# Designing a minibinder against an Actinomycetes carbonic anhydrase

This site on an Actinomycetes carbonic anhydrase mixes nonpolar side chains with polar groups, charges and exposed loop backbone. A binder has to cover the greasy surface while replacing the water that the polar groups give up.

Target sequence: MTVTGELLKRNQVHAEHHPRRASSMVPSLQTVLITCCDHRVDPAHVLGLRLDEAVVIRNEGGRVTPDVLRTLTTLATVALVENLDLDIEIIVMHHTDCGTSRLARPEHAALAAQIFGVSEDELDAKHLTDPVAAVRADLHLLRNTPLIPTDMRLAGLVYDVETGTVDRVEEK

Starting 80-residue minibinder: GIRYTYTLKKLKEFKDSEDSPLTQTLYEMILAGKTYTLLLVVNEKEGKIKQAWHVWDENGELIAFLKEFSQVVKYLEKLQ

A model of the two together, with the target as the first chain:
């Protein structure tokens, strides 16, 4: 049996219990969560998020990248086109054992700069080994970008993979 | 801040039907010798008006998503 075959088998069980009514386009918590794609930090597991509660965007490191910003503007445009009245919160959640921190070593600086599309001097501003500082940097970016609507609520979180604890990070 | 003169030229307006609440209008803007592409999306439904300006630079990168045109001008002036 393949992994794909096993997942399709699991989907058959899901489909038997799936409600036969249309879901809302608006997540019930009116929330967008940006977090790492690391298999250990699945929001349904670590935050108890249920189906239909939040939009979840995942990438390497859970960072607010240009692609994340474009996703946010696309979602905002869809809300505009559909004439939706939304009171959205954007949550950035990093974790304590991000694989991208392995690229923070000095011997990898040139490689890391190429991968992240920045100069070696700009790598320090990404805070690859400090998830609290990284969350703060990304919240600052969201607060100041012209790519998302103003007056969005923002929150920052750090998940500790060793303890299972999520802590809130205050904006500076 | 430094103020700039600009030109704003309507290129095309899209509306699915005369009764559609949704209008999209494409503009070319020249400010400080640089060319920007602007798209204004307006939804007017049930007494509510929602709008946003999308701004692309000369490289085709989306650089702003802003509610009011005055915010677009202010932001582009800041970039100079």
């Amino acid at each position: 049996m393949t992994v794909t075959g096993e997942l399709l088998k699991r989907n058959q069980v899901h489909a038997e219990h799936h409600p036969r009514r249309a879901s809302s386009m608006v997540p019930s918590l009116q929330t967008v969560l940006i977090t790492c794609c690391d298999h250990r930090v699945d929001p349904a597991h670590v935050l108890g998020l249920r189906l239909d509660e939040a939009v979840v965007i995942r990438n390497e490191g859970g960072r607010v990248t240009p692609d994340v910003l474009r996703t946010l503007t696309t979602l905002a445009t869809v809300a505009l086109v559909e004439n939706l009245d939304l009171d959205i919160e954007i949550i950035v959640m990093h974790h304590t054992d991000c694989g991208t921190s392995r690229l923070a070593r000095p011997e990898h600086a040139a490689l890391a700069a190429q991968i992240f599309g920045v100069s070696e001097d700009e790598l320090d501003a990404k805070h690859l080994t400090d998830p609290v500082a990284a969350v703060r940097a990304d919240l600052h970016l969201l607060r100041n970008t012209p790519l998302i609507p103003t007056d969005m609520r923002l929150a920052g979180l750090v998940y500790d993979v060793e303890t299972g604890t999520v802590d809130r990070v205050e904006e500076k | 801040g430094i103020r700039y003169t600009y030109t704003l030229k309507k290129l095309k307006e899209f509306k699915d039907s005369e009764d559609s609440p949704l209008t999209q209008t494409l503009y070319e803007m020249i400010l400080a010798g640089k060319t920007y592409t602007l798209l204004l999306v307006v939804n007017e439904k049930e007494g509510k008006i929602k709008q946003a300006w999308h701004v692309w630079d000369e490289n085709g990168e989306l650089i702003a998503f802003l509610k009011e045109f005055s915010q677009v001008v202010k932001y582009l002036e800041k970039l100079q």

All structures and effects on binding described here are calculated, not observed in experiments.

At the start, binder strands 3 and 4 meet target L80, V81, N83 and D85, while strand 5 lies along target P146 and L147. Each trial alters the best design so far, called the reference, and is compared with it. Residues belong to the binder unless labelled as the target's.

## Trial 1: Position 64

Changing A to L at position 64 is predicted to weaken binding greatly. The alanine in strand 5 rests against target P146, and the variant cannot be placed reliably, so leucine may be too bulky here.

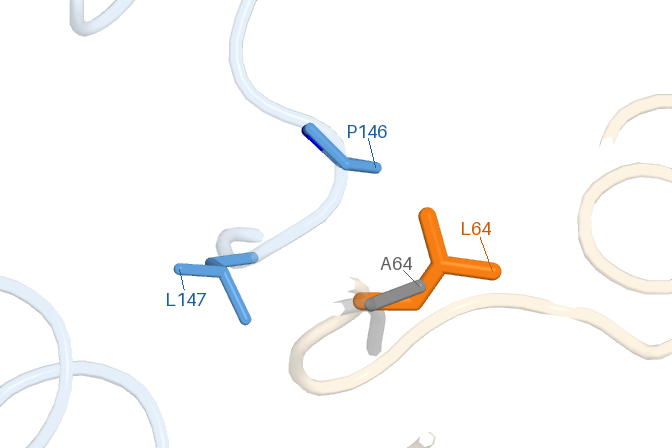
A to L at position 64, overlaid on the reference pose near target P146 and L147 (old side chain gray, new orange, target blue). Throughout, dashed lines are the polar contacts of just the one model drawn; the text counts only contacts that most of the models share.

## Trial 2: Position 31

L to I at position 31 is predicted to be helpful and enters the reference. Neither side chain keeps contact with the target from this strand 2 position, so the contacts do not explain the gain.

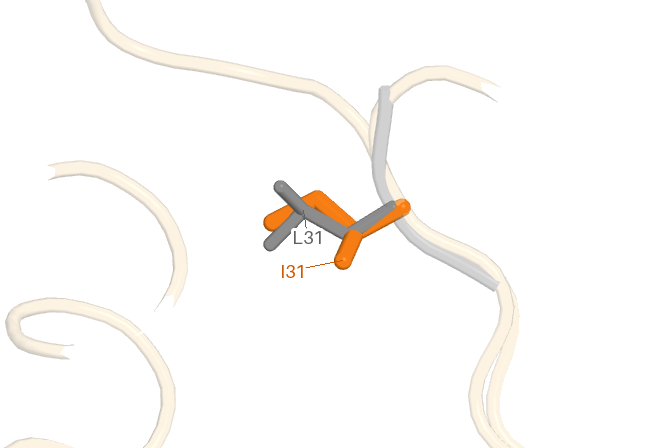
L to I at position 31, with no target residue near enough to draw.

## Trial 3: Positions 43, 50 and 66

Together, N to L at position 43, K to S at 50 and L to F at 66 are computed to be very unfavorable. Leucine cannot make the asparagine's hydrogen bonds to the backbone of target L80 and V81. Both salt bridges to target D85, from K50 and K48, also vanish, while F66 stays against target P146.

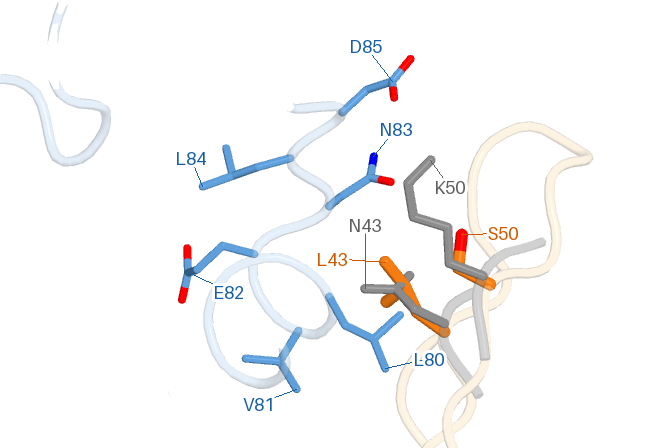
N to L at position 43 and K to S at 50, beside target L80 through D85.

## Trial 4: Positions 52, 61 and 62

With A to L at position 52, E to D at 61 and L to H at 62, the design is far inferior by the score. In the reference, A52 grazes target L80, E61 pairs with target R70, and L62 covers target T73 and L147. The variant has no dependable pose; crowding, shorter reach or added polarity could each contribute.

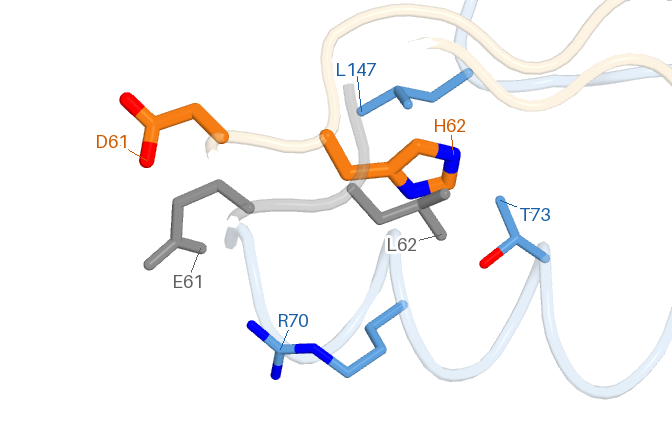
L to H at position 62 and E to D at 61, near target R70, T73 and L147.

## Trial 5: Positions 45, 50 and 75

K to Q at position 45, K to E at 50 and Y to N at 75 are predicted to diminish binding sharply. Q45 gains a hydrogen bond to target N83, but both bridges to target D85 disappear, plausibly through repulsion by E50. In the binder's helix, the smaller N75 scarcely reaches target P146.

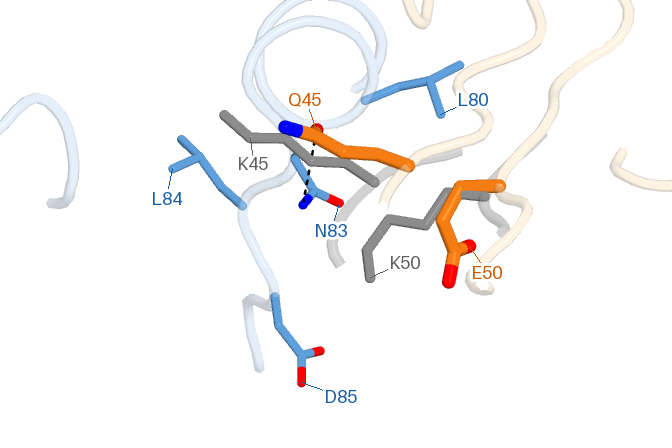
K to E at position 50 and K to Q at 45, near target N83 and D85.

## Trial 6: Positions 43, 52 and 63

Combining N to T at position 43, A to L at 52 and I to W at 63 is predicted to be very harmful. No reliable complex emerges. Threonine may fall short of the target backbone that N43 bonds, and the other changes add bulk where contact was light.

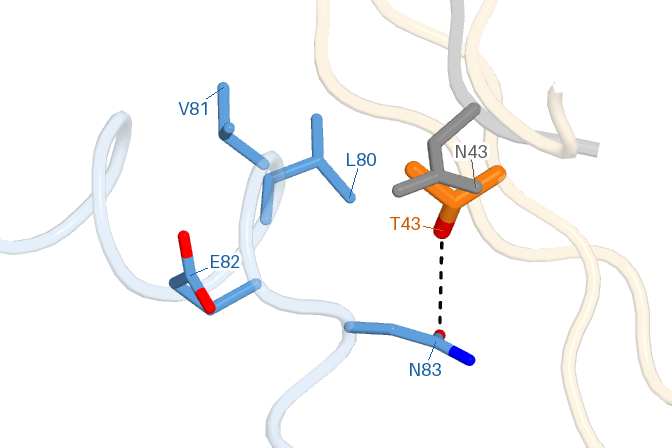
N to T at position 43, beside target L80 through N83.

## Trial 7: Positions 50, 61 and 65

Much weaker binding is predicted for K to Y at position 50, E to Q at 61 and F to I at 65. These remove charges that pair with target D85 and R70, plus a ring touching target T73, A76, T77, L147 and P149. Where the new side chains sit is uncertain.

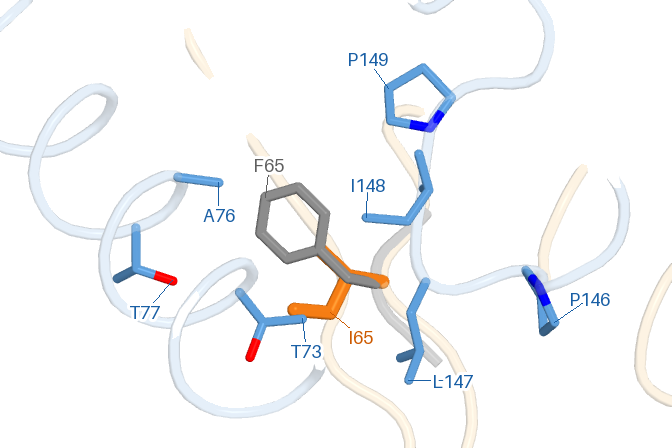
F to I at position 65, among target T73, A76, T77 and L147.

## Trial 8: Positions 45, 50 and 65

K to E at position 45, K to V at 50 and F to Y at 65 are computed to be strongly unfavorable. E45 and V50 both touch target N83, but the bridges to target D85 are gone. Y65 bonds to the backbone of target A76 and T77, while H54 loses its bond to that threonine. The new contacts apparently cannot repay the losses.

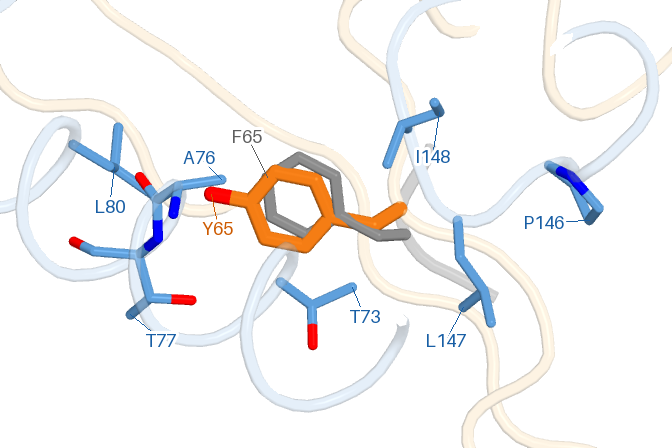
F to Y at position 65, near target T73, A76, T77 and L147.

## Trial 9: Positions 16, 54 and 77

D to P at position 16, H to Y at 54 and E to D at 77 are predicted to boost binding, and all join the reference. On strand 4, Y54 keeps the hydrogen bond to target T77 and adds packing against it. N43 and K48 also gain bonds to target N83. Positions 16 and 77 lack steady target contacts, but their contribution cannot be separated from the tyrosine's.

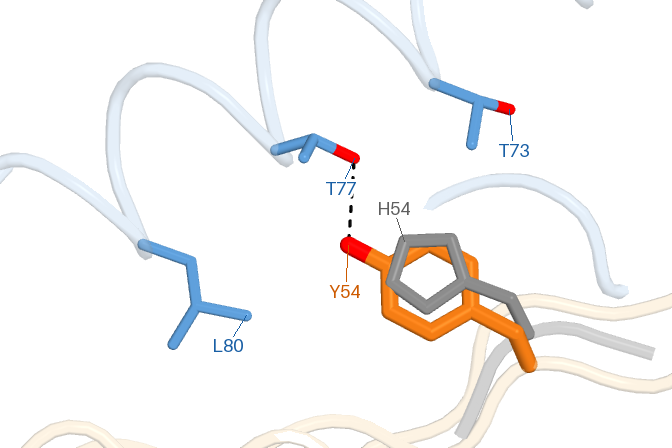
H to Y at position 54, with target T73, T77 and L80.

## Trial 10: Positions 48, 50 and 62

The variant with K to Y at position 48, K to T at 50 and L to I at 62 is far inferior by the score. I62 still meets target L147, but Y48 disengages and T50 only brushes the target. Losing both bridges to target D85 and hydrogen bonds to target N83 is a likely cause.

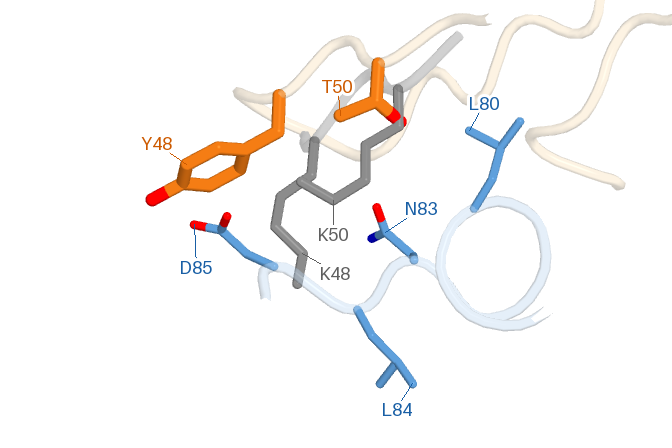
K to T at position 50 and K to Y at 48, near target N83 and D85.

## Trial 11: Positions 12, 44 and 70

K to E at position 12, E to D at 44 and S to D at 70 are predicted to strengthen binding and are carried forward. E44 only skims target N83, and none of the new residues holds a target contact, leaving the gain unexplained.

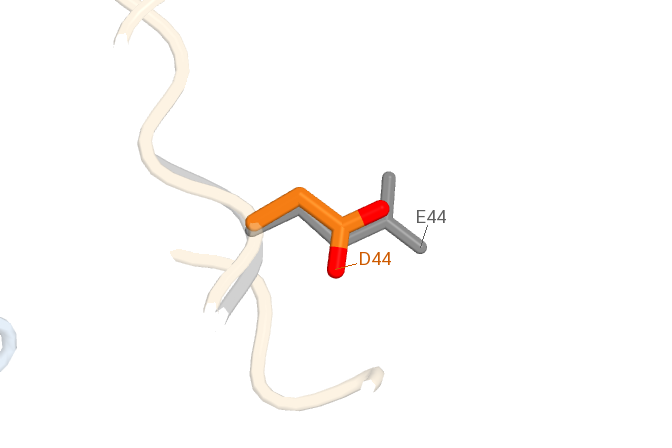
E to D at position 44, with no target residue in drawing range.

## Trial 12: Positions 31, 48 and 54

I to M at position 31, K to N at 48 and Y to H at 54 are predicted to be highly harmful. The pose becomes uncertain. N48 lacks the charge that pairs with target D85, and histidine may forfeit the packing on target T77, though M31 could also matter.

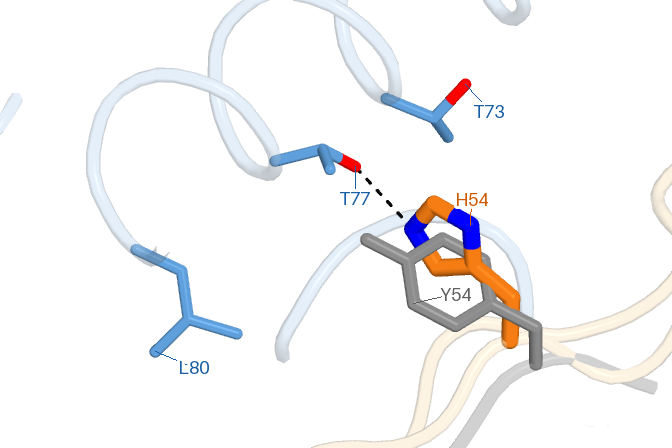
Y to H at position 54, with target T73, T77 and L80.

## Trial 13: Position 66

L to I at position 66 is predicted to be harmless but no improvement, so the reference keeps leucine. Either isomer lies against target P146. K67 gains contact with target P149 and a salt bridge to target D151, without evident benefit.

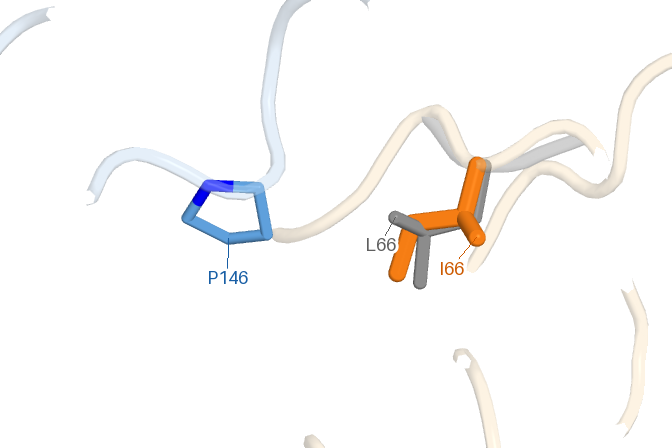
L to I at position 66, beside target P146.

## Trial 14: Positions 43, 48 and 65

Binding is predicted to diminish severely with N to L at position 43, K to R at 48 and F to D at 65. No trustworthy pose results. Arginine preserves the charge, but leucine removes a hydrogen-bonding amide, and aspartate probably suits the nonpolar target A76 and L147 poorly.

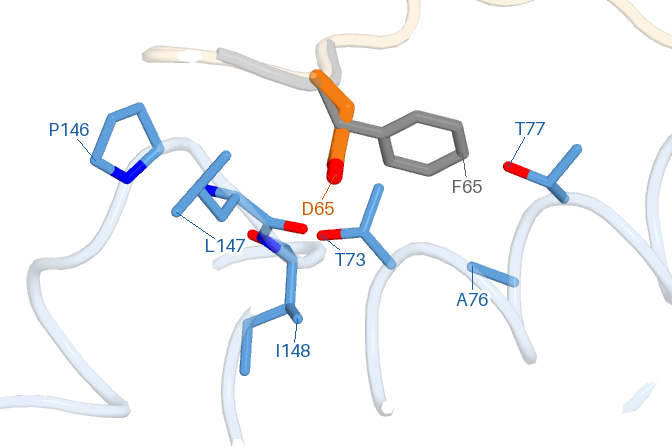
F to D at position 65, overlaid on the reference pose near target T73, A76 and L147.

## Trial 15: Positions 22, 64 and 75

L to Y at position 22, A to V at 64 and Y to F at 75 are computed to be unfavorable. Y22 retains contact with target V81, as F75 does with target P146. V64 touches that proline less than alanine does, perhaps because its branched side chain fits awkwardly.

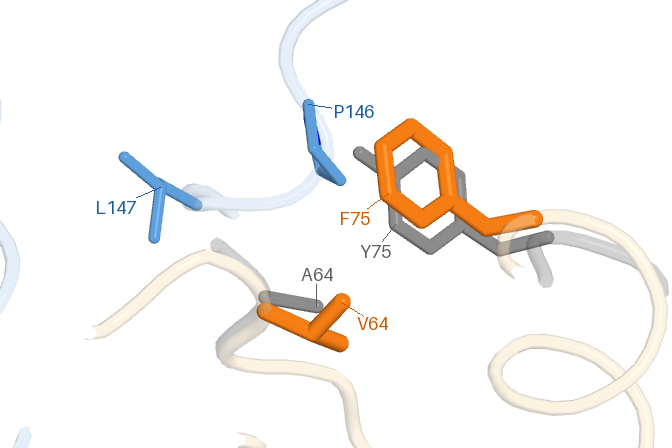
A to V at position 64 and Y to F at 75, near target P146 and L147.

## Trial 16: Positions 43, 48 and 54

N to M at position 43, K to S at 48 and Y to S at 54 leave the design far inferior by the score. M43 lies against target V81 and N83 without the asparagine's hydrogen bonds. The serines seem too short to maintain the links to target D85 and T77.

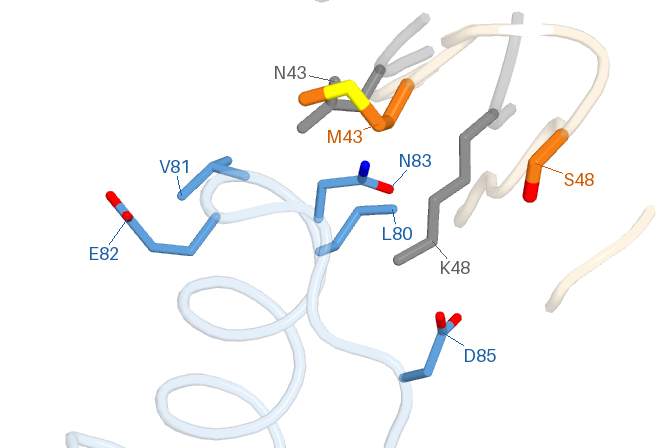
N to M at position 43 and K to S at 48, near target V81, N83 and D85.

## Trial 17: Positions 43, 50 and 62

N to Q at position 43, K to I at 50 and L to W at 62 are predicted to weaken binding drastically. The variant finds no convincing placement. Isoleucine cannot pair with target D85, the longer amide may misalign with the target backbone, and tryptophan may crowd target L147.

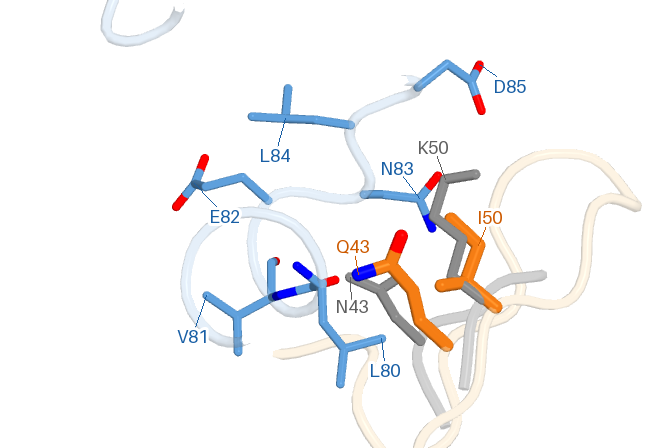
N to Q at position 43 and K to I at 50, overlaid on the reference pose beside target L80 through D85.

## Trial 18: Positions 48, 64 and 65

K to Q at position 48, A to G at 64 and F to S at 65 are predicted to be harmful. Backbone hydrogen bonds to target N83 and P146 survive, which may limit the damage. However, Q48 loses the bridge to target D85, G64 hardly meets target P146, and S65 no longer covers target T73 and A76.

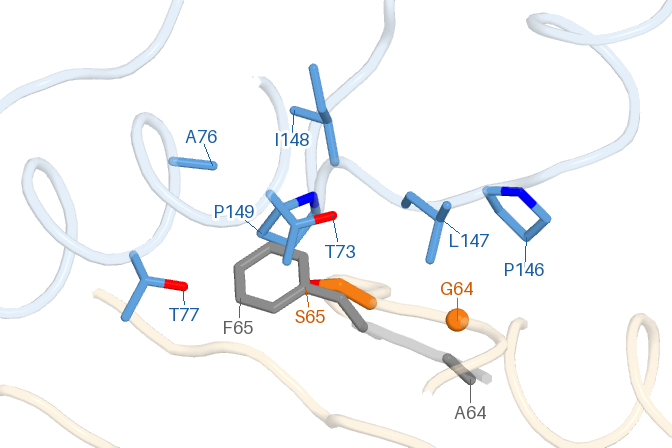
F to S at position 65 and A to G at 64, near target T73, A76, P146 and L147.

## The resulting design

The best design comes from trial 11 and is far superior to the start by the score. It carries I31 from trial 2; P16, Y54 and D77 from trial 9; and E12, D44 and D70 from trial 11. In its confidently predicted interface, Y54 is the only one of these in steady contact with the target.

Final sequence: GIRYTYTLKKLEEFKPSEDSPLTQTLYEMIIAGKTYTLLLVVNDKEGKIKQAWYVWDENGELIAFLKEFDQVVKYLDKLQ

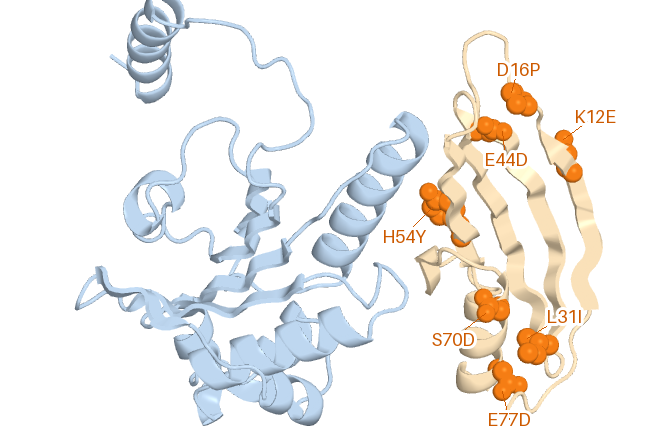
The final complex, with the target pale blue, the binder pale orange and side chains that differ from the start as orange spheres.

## What this target wants

Around the target's N83 loop, the predictions favor polar partners: asparagine at 43 to bond target N83 and the backbone of target L80 and V81, and lysines at 48 and 50 to pair with target D85. Along the target helix, the preferred design has nonpolar L22 and V41 against target V81 and L80, and a tyrosine at 54 that both bonds and covers target T77.

Near target P146 and L147, the predictions favor a small alanine at 64 and phenylalanine at 65, whose ring spans helix and loop while its backbone bonds target P146. L62, Y75 and either leucine or isoleucine at 66 complete this patch.

The models disfavor bulk at 64, replacing N43 or either lysine, and exchanging F65 for smaller or more polar residues. Only the first of these warnings rests on an isolated change; the others are inferred from combinations.